Target, archaeal translation initiation factor 6: MSVVRLNFSEIPYLGAFALATDDFLAVPSRLGKIPKRSSEALNVPMFKTLISESTLIGVLSAGNSNGVIVPDHIDTDENKLEEKLGIKVRRIPGKSTALGNQVLTNDNGAIVNPDLPDESLDTIEKTLEVPIKRSTLAGLKNVGASAVATNRGALLHIDVEEGELEIVEDFLNVPADIGTASSGVKYVGTCIVANSNGALIGENTTGPELGRIENTLGFT

Starting minibinder: MKVDLSKVKNKKDAKKAAKELFKEFKKENPDASDAKIEESVFLELYKNRKKIGFDTIYLLFDGVF

Predicted starting complex, target first:
């Protein structure tokens, strides 16, 4: 089954706590037992870790099949994470810590918070090895929180404007549609962990929400 | 002093409460990373989500931290 309902320790906002690519699933080492169905649904190995001593892996980091970006913080051990994941991991210069909230990426492109400085974008582009576009989603600068993207599709905040949706489709090279998750939450990137093989959604996600997620991310 | 979450009625109140919780938790744990403190604030707000009547996940994604 491509889309699985589950919670991490009774919390349905899975995207805040995990990072998935087509090569791996990173989950917190300190949030209790993570269901085995998580890695089975995404069909990738699961690695337990922390970012900067925090379980908020999805808030703090973003990544694709080429690399992972993490905060430039004294408590961030990018070398240990690189060894564990087998993929390049780079600290992004700047004061922003919530990189996963600010970057929406797949293997074709990345859309980033328009306020990120050029120095940050240079390192992000080198790490993810994809073209970068500054944009908002629904007028919001935290584009990674406002959408989830894979190499098959993107689900966006329900209030996204037509022009923003077109930017996502063109730049990430996937079809996009709008929706909610976790019983009406618009910040779908904080709710959903997905790759080309499957998706994890919170247990309180409704049937209509699940159907939209399946259709948009290409599981139907 | 503990932050009084019963008075949080909107996004502006929630942002203020989150910043106050951050200061309180950082004072209690001065050696903890800012990211770990942010996690603690999220979990405290999430624990009280039914009492404060708003979506606490929004606070993490409106740039409060």
């Amino acid at each position: 089954m491509s889309v699985v309902r589950l919670n991490f320790s009774e919390i349905p906002y899975l995207g805040a706590f995990a990072l998935a690519t087509d090569d791996f699933l990173a989950v917190p080492s300190r949030l209790g037992k993570i269901p085995k169905r998580s890695s089975e649904a995404l069909n990738v190995p699961m690695f337990k870790t922390l970012i900067s001593e925090s379980t908020l892996i999805g808030v703090l980091s973003a990544g694709n099949s080429n690399g992972v970006i993490v905060p430039d913080h004294i408590d961030t051990d990018e070398n240990k994470l690189e060894e564990k994941l087998g993929i390049k991991v780079r600290r992004i210069p700047g004061k922003s810590t919530a990189l996963g909230n600010q970057v929406l990426t797949n293997d074709n492109g990345a859309i980033v918070n328009p306020d990120l400085p050029d120095e940050s974008l240079d390192t992000i582009e080198k790490t993810l090895e994809v073209p970068i576009k500054r944009s908002t989603l629904a007028g919001l600068k935290n584009v990674g929180a406002s959408a989830v993207a894979t190499n098959r599709g993107a689900l966006l905040h329900i209030d996204v404007e037509e022009g923003e949706l077109e930017i996502v489709e063109d730049f990430l090279n996937v079809p996009a549609d709008i929706g909610t998750a976790s019983s009406g939450v618009k910040y779908v990137g904080t709710c959903i962990v997905a790759n080309s093989n499957g998706a994890l959604i919170g247990e309180n996600t409704t049937g209509p929400e699940l159907g939209r997620i399946e259709n948009t991310l290409g599981f139907t | 002093m503990k932050v009084d979450l019963s008075k949080v009625k909107n996004k502006k109140d929630a942002k203020k409460a989150a910043k106050e919780l951050f200061k309180e938790f950082k004072k209690e744990n001065p050696d903890a990373s800012d990211a770990k403190i942010e996690e603690s604030v999220f979990l405290e707000l999430y624990k009280n989500r039914k009492k404060i009547g708003f979506d606490t996940i929004y606070l993490l994604f409106d740039g409060v931290f």

Every structure and binding effect described here was predicted by computation, not measured.

## Trial 1: A32K+V64F

With A32K+V64F, the binder was predicted to bind more avidly than the starting design. In a binder loop, K32 grazed the target's E53, where alanine had made no lasting contact. Neither residue at position 64 held any. Nearby, the binder's S33 gained a backbone hydrogen bond to E53, and its K36 packed against the target's R30. Lysine may suit the acidic E53, but neither swap was tested alone. This design became the template, the best so far and the basis for further swaps.

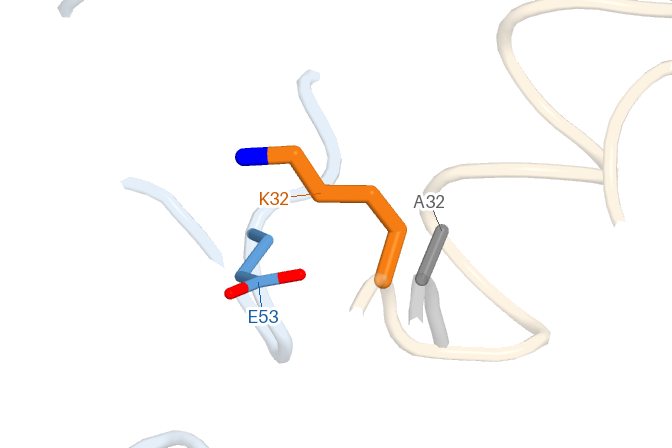
A32K near the target's E53, with the old side chain gray, the new one orange and target residues blue. Each close-up shows one of several predicted models, with close polar atoms joined by dashes; only those that persist from model to model count as bonds in the text.

## Trial 2: E39D+I57A

Judged against the template, E39D+I57A conferred diminished predicted binding. In the binder's second helix, E39 had formed a salt bridge with the target's R30, hydrogen-bonded to the side chain and backbone of T55, and packed on T55 and L56. The shorter aspartate kept the polar links but traded L56 for S54. In the third helix, A57 still met the target's Y13, with less nonpolar surface than isoleucine. Either shortening could have been costly, and both were dropped.

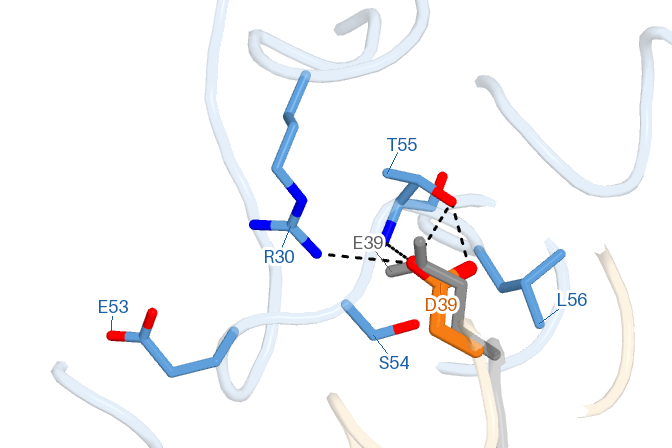
E39D with the target's R30, E53, S54, T55 and L56.

## Trial 3: S33D+F54K

After S33D+F54K, the modelled interaction was essentially undisturbed. The binder's S33 had hydrogen-bonded to the target's S52 and E53, whereas aspartate lay against I74 and bonded to the backbone of D75. Binder loop residue 54 went from packing on the target's Y13 to skimming it, while the binder's F42 picked up that ring. Gains and losses may have balanced, and the template stayed.

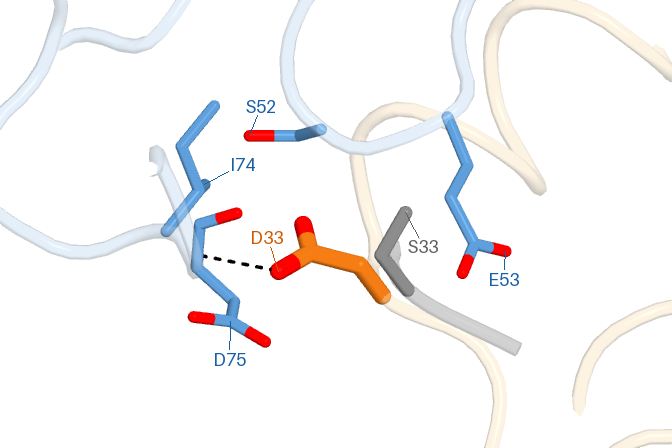
S33D with the target's S52, E53, I74 and D75.

## Trial 4: S33T+E39D

With S33T+E39D, predicted binding weakened sharply. The binder could not be placed reliably, so there were no new contacts to read. Disturbing two neighboring polar attachments at once may have been too much, but the blame could not be divided. The pair was discarded.

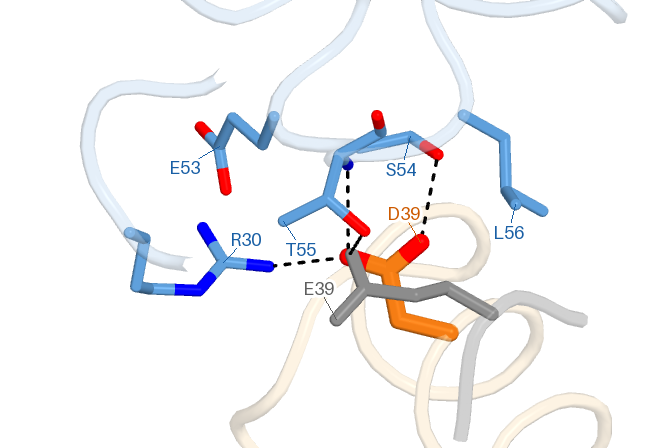
E39D with the target's R30, E53, S54, T55 and L56.

## Trial 5: K36R

K36R strengthened predicted binding to the target. Both residues, in the binder's second helix, packed on the target's R30 and E53, despite sharing R30's positive charge. The unchanged contacts did not explain the gain, though arginine's flat, charge-spreading group can stack against another arginine. R36 entered the template.

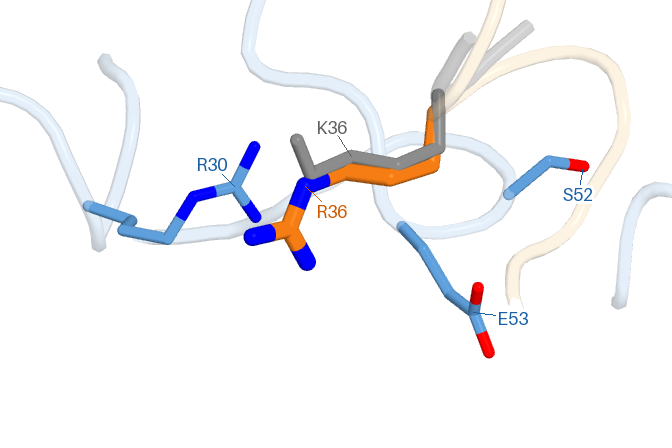
K36R with the target's R30, S52 and E53.

## Trial 6: F42V+F54I

With F42V+F54I, the binder was expected to bind less avidly. Its F42, in the second helix, had packed on the target's F17, whereas valine met L56 instead. Its I54 kept the target's Y13 but lost V185, which F54 reached in this template. Smaller branched side chains apparently covered these patches less well than rings, and neither was kept.

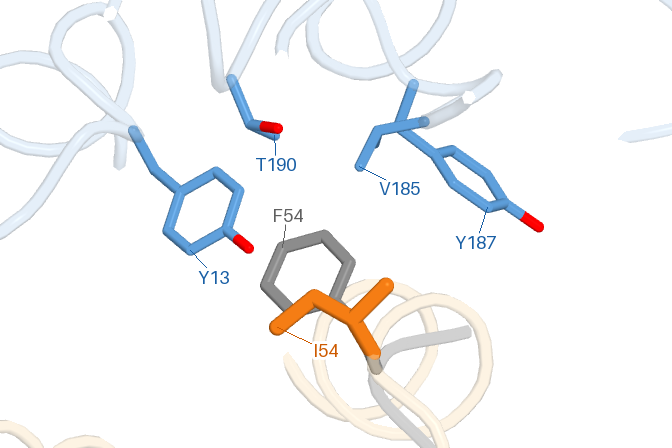
F54I with the target's Y13, V185, Y187 and T190.

## Trial 7: E39Y

Judged against the template, E39Y conferred greatly diminished predicted binding. No trustworthy pose emerged. A bulky, neutral tyrosine could not form glutamate's salt bridge to the target's R30 and probably fitted poorly beside T55. E39 remained.

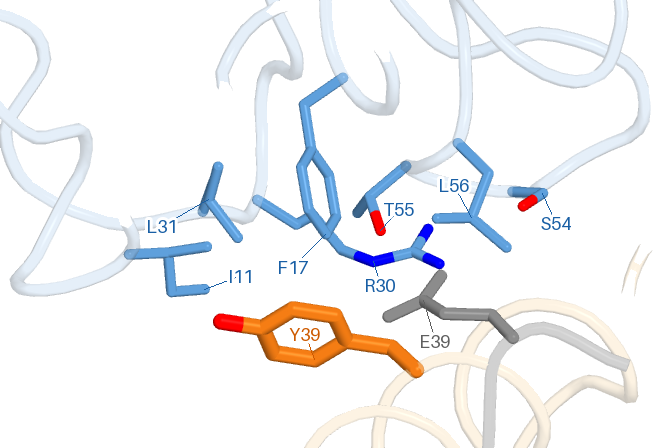
E39Y amid the target's I11, F17, R30, L31, S54, T55 and L56.

## Trial 8: E39D+L43H

After E39D+L43H, the computed interaction was about as strong as before. The binder's D39 kept the salt bridge to R30 and hydrogen-bonded to the target's S54 and T55. One helical turn along, L43 had only brushed the target's I11 and F17, while histidine packed on F17 and bonded to T55. These additions may have offset the lost packing on the target's L56 and the lost hydrogen bonds from the binder's S33. The template was retained.

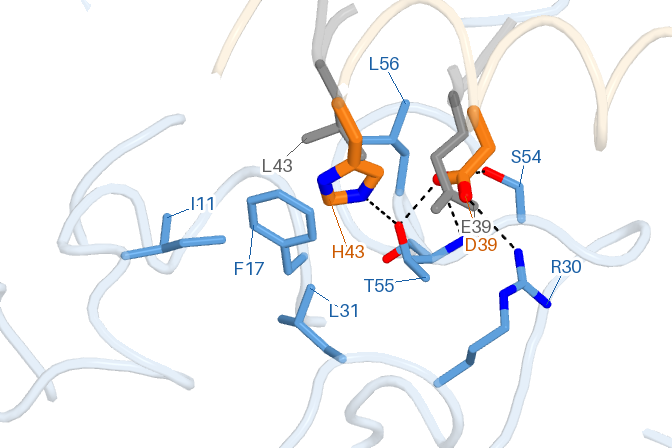
E39D+L43H amid the target's I11, F17, R30, L31, S54, T55 and L56.

## Trial 9: F42T

With F42T, predicted binding weakened greatly. The small, polar threonine gave up the target's F17 and scarcely reached L56. Like the earlier valine, it suggested that this binder position needed a large nonpolar side chain. F42 stayed.

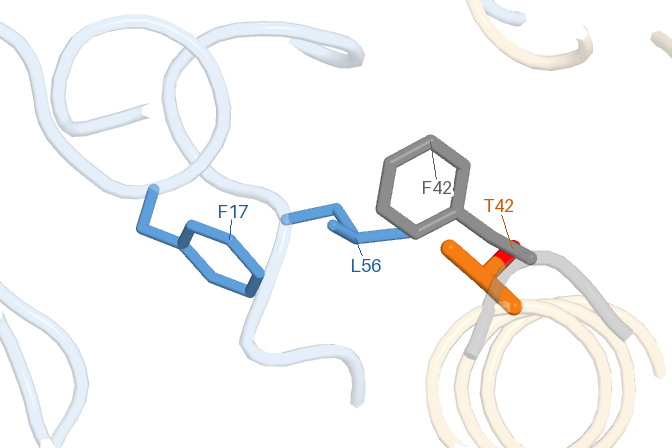
F42T with the target's F17 and L56.

## Trial 10: E38N+E39F

E38N+E39F severely weakened predicted binding, and the pair was dropped. The complex had no dependable arrangement. The binder's E38 had only grazed the target's T97, so losing E39's bonds to R30 and T55 was the likelier cause, as the tyrosine result also suggested.

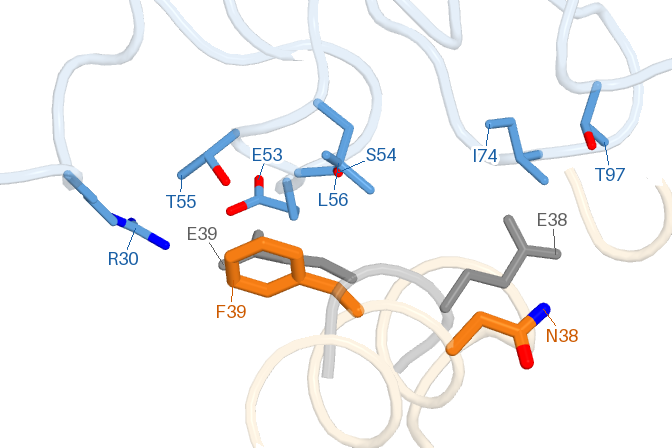
E38N+E39F with the target's R30, E53, S54, T55, L56, I74 and T97.

## Trial 11: A35L+F42V

With A35L+F42V, the binder was predicted to bind less avidly. In its second helix, A35 had lightly touched the target's S52 and S54, while leucine packed on the target's L60, H73 and T97. The binder shifted, its S33 left the target's S52 and E53 for D75, and its V42 found no stable partner. The new packing apparently did not repay these losses, and the template stood.

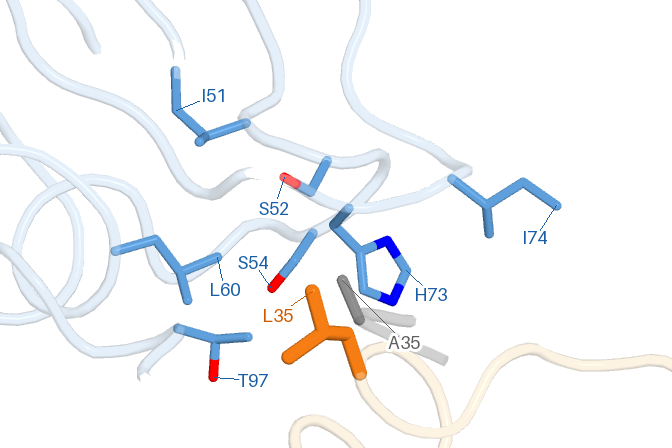
A35L amid the target's I51, S52, S54, L60, H73, I74 and T97.

## Trial 12: R36D+F65H

Judged against the template, R36D+F65H conferred much poorer predicted binding. No reliable pose was found. The binder's terminal F65 had made no persistent contact, which pointed tentatively to position 36. Aspartate might seem a good match for the target's R30, but it shortened the side chain and brought negative charge near the target's E53. Neither swap was kept.

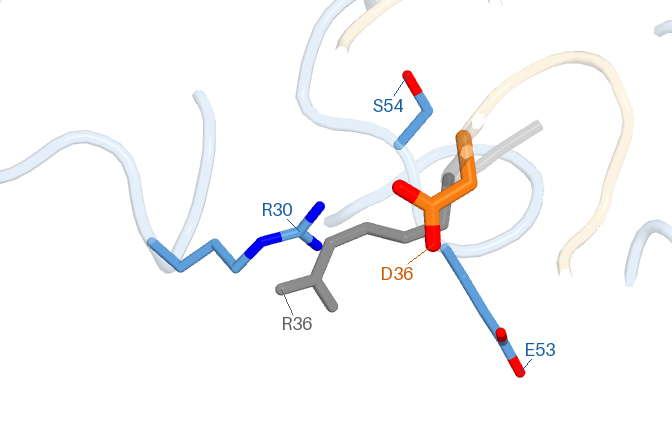
R36D with the target's R30, E53 and S54.

## Trial 13: D62M

After D62M, the modelled interaction was largely undisturbed. In the binder's third helix, methionine kept aspartate's packing on the target's N142 and added Y187. Meanwhile, the binder's S33 lost its hydrogen bonds to the target's E53, perhaps cancelling the benefit. D62 remained.

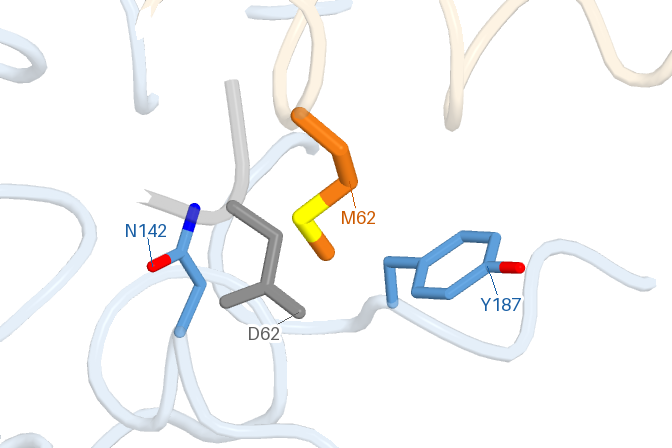
D62M with the target's N142 and Y187, the old binder laid onto the new pose.

## Trial 14: E39Q+F54Y

With E39Q+F54Y, predicted binding weakened steeply. The binder's Q39 preserved the contacts with the target's T55 and L56, but offered R30 a hydrogen bond in place of a salt bridge. Its Y54 lost the target's V185 and hardly met Y13. Losing the charge fitted the other results at position 39, though poorer ring packing could also have contributed. Both were discarded.

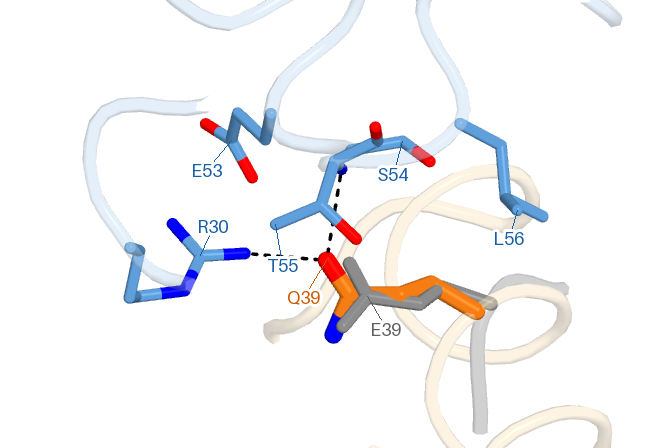
E39Q with the target's R30, E53, S54, T55 and L56.

## Trial 15: Y46N

Y46N weakened predicted binding to the target. In the binder's second helix, tyrosine had packed on the target's I11 and Y13, which the smaller asparagine only skimmed. Reduced cover of that loop plausibly contributed, even though the binder's R49 gained contact with Y13. Y46 stayed.

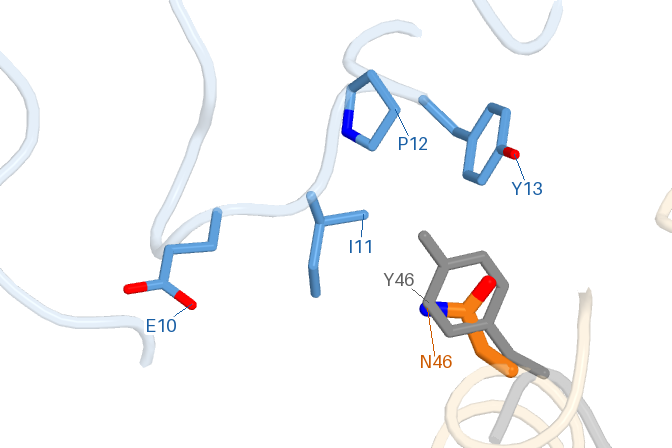
Y46N with the target's E10, I11, P12 and Y13.

## Trial 16: L43N

With L43N, the binder was expected to bind far less avidly. Leucine's light touch on the target's I11 and F17 disappeared, and the binder's E39 stopped packing on L56. The penalty was large for such modest changes. Since histidine had been tolerated alongside E39D, lost bulk seemed a likelier cause than polarity alone. L43 was retained.

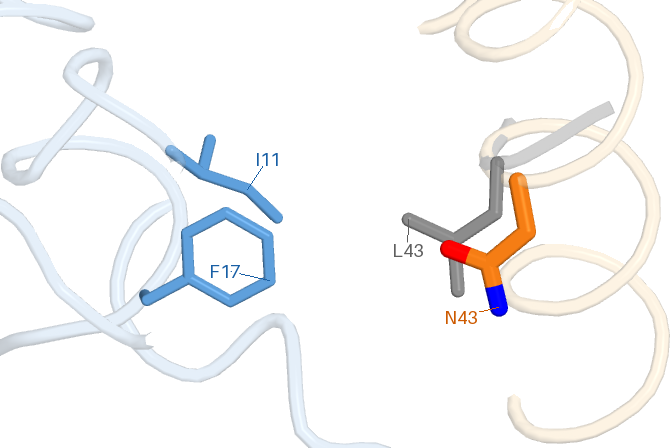
L43N with the target's I11 and F17.

## Trial 17: Y46F

Judged against the template, Y46F conferred greatly diminished predicted binding. Both rings packed on the target's I11 and Y13, so the contacts did not explain the drop. In the starting design, however, the binder's Y46 had hydrogen-bonded to the backbone of the target's E10. That bond was not seen in this template, but the hydroxyl may still have mattered. Tyrosine was kept.

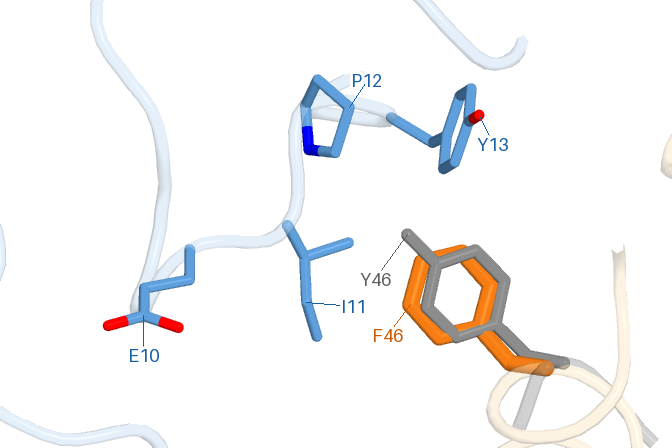
Y46F with the target's E10, I11, P12 and Y13.

## Trial 18: S33T+F61V

Due to S33T+F61V, the modelled interaction was reinforced. The binder's T33 kept the backbone hydrogen bonds involving the target's S52 and E53, lost another bond to E53, and added packing on S52. In the third helix, F61 had rested on the target's V59, whereas valine packed on A145 and Y187 and made a backbone hydrogen bond to N142. The pose shifted, bringing the binder's I57 and L60 against the target's Y13, and that leucine against L56 too. A smaller residue may have let the helix settle closer, but neither swap was isolated, and S33T had fared very poorly with E39D. Both were carried forward.

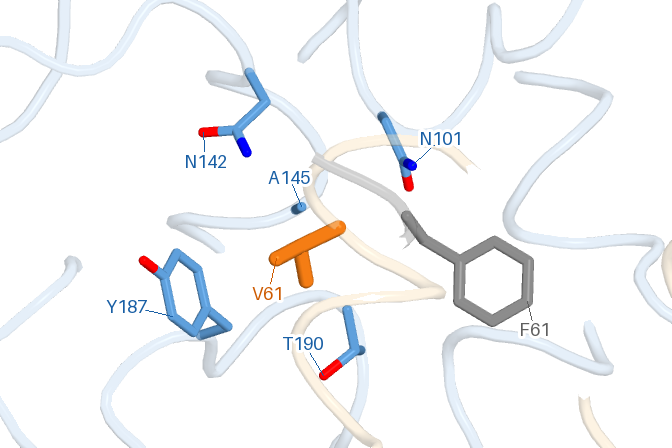
F61V with the target's N101, N142, A145, Y187 and T190, the old binder laid onto the new pose.

## What the target wants

The best design carried A32K+S33T+K36R+F61V+V64F. It had a confidently modelled interface and was predicted to bind far better than the start.

Final sequence: MKVDLSKVKNKKDAKKAAKELFKEFKKENPDKTDARIEESVFLELYKNRKKIGFDTIYLLVDGFF

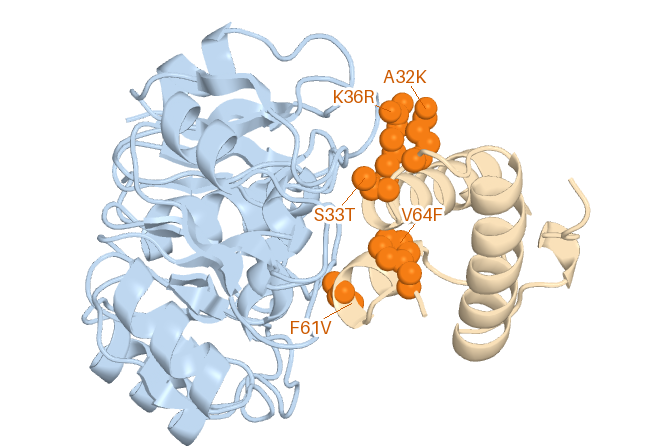
The whole final complex, with the target pale blue, the binder pale orange and side chains that differ from the start as orange spheres.

The predictions favored an acidic residue at binder position 39, preferably glutamate, facing the target's R30 and T55. Beside it, they favored arginine at 36 against R30 and E53, and a small hydroxyl-bearing residue at 33 against S52 and E53. The target's F17 suited phenylalanine at 42, with a sizeable neighbor at 43. Its I11 and Y13 suited tyrosine at 46, which again bonded to the E10 backbone in the final design.

In the favored third helix, the binder's I57, Y58, L60 and V61 spread nonpolar surface over the target's Y13, L56, A145, Y187 and T190, with backbone hydrogen bonds to N101 and N142.

The predictions argued against neutral residues at binder position 39, small ones at 42 or 43, and asparagine or even phenylalanine at 46. On paired evidence only, they also disfavored aspartate at 36.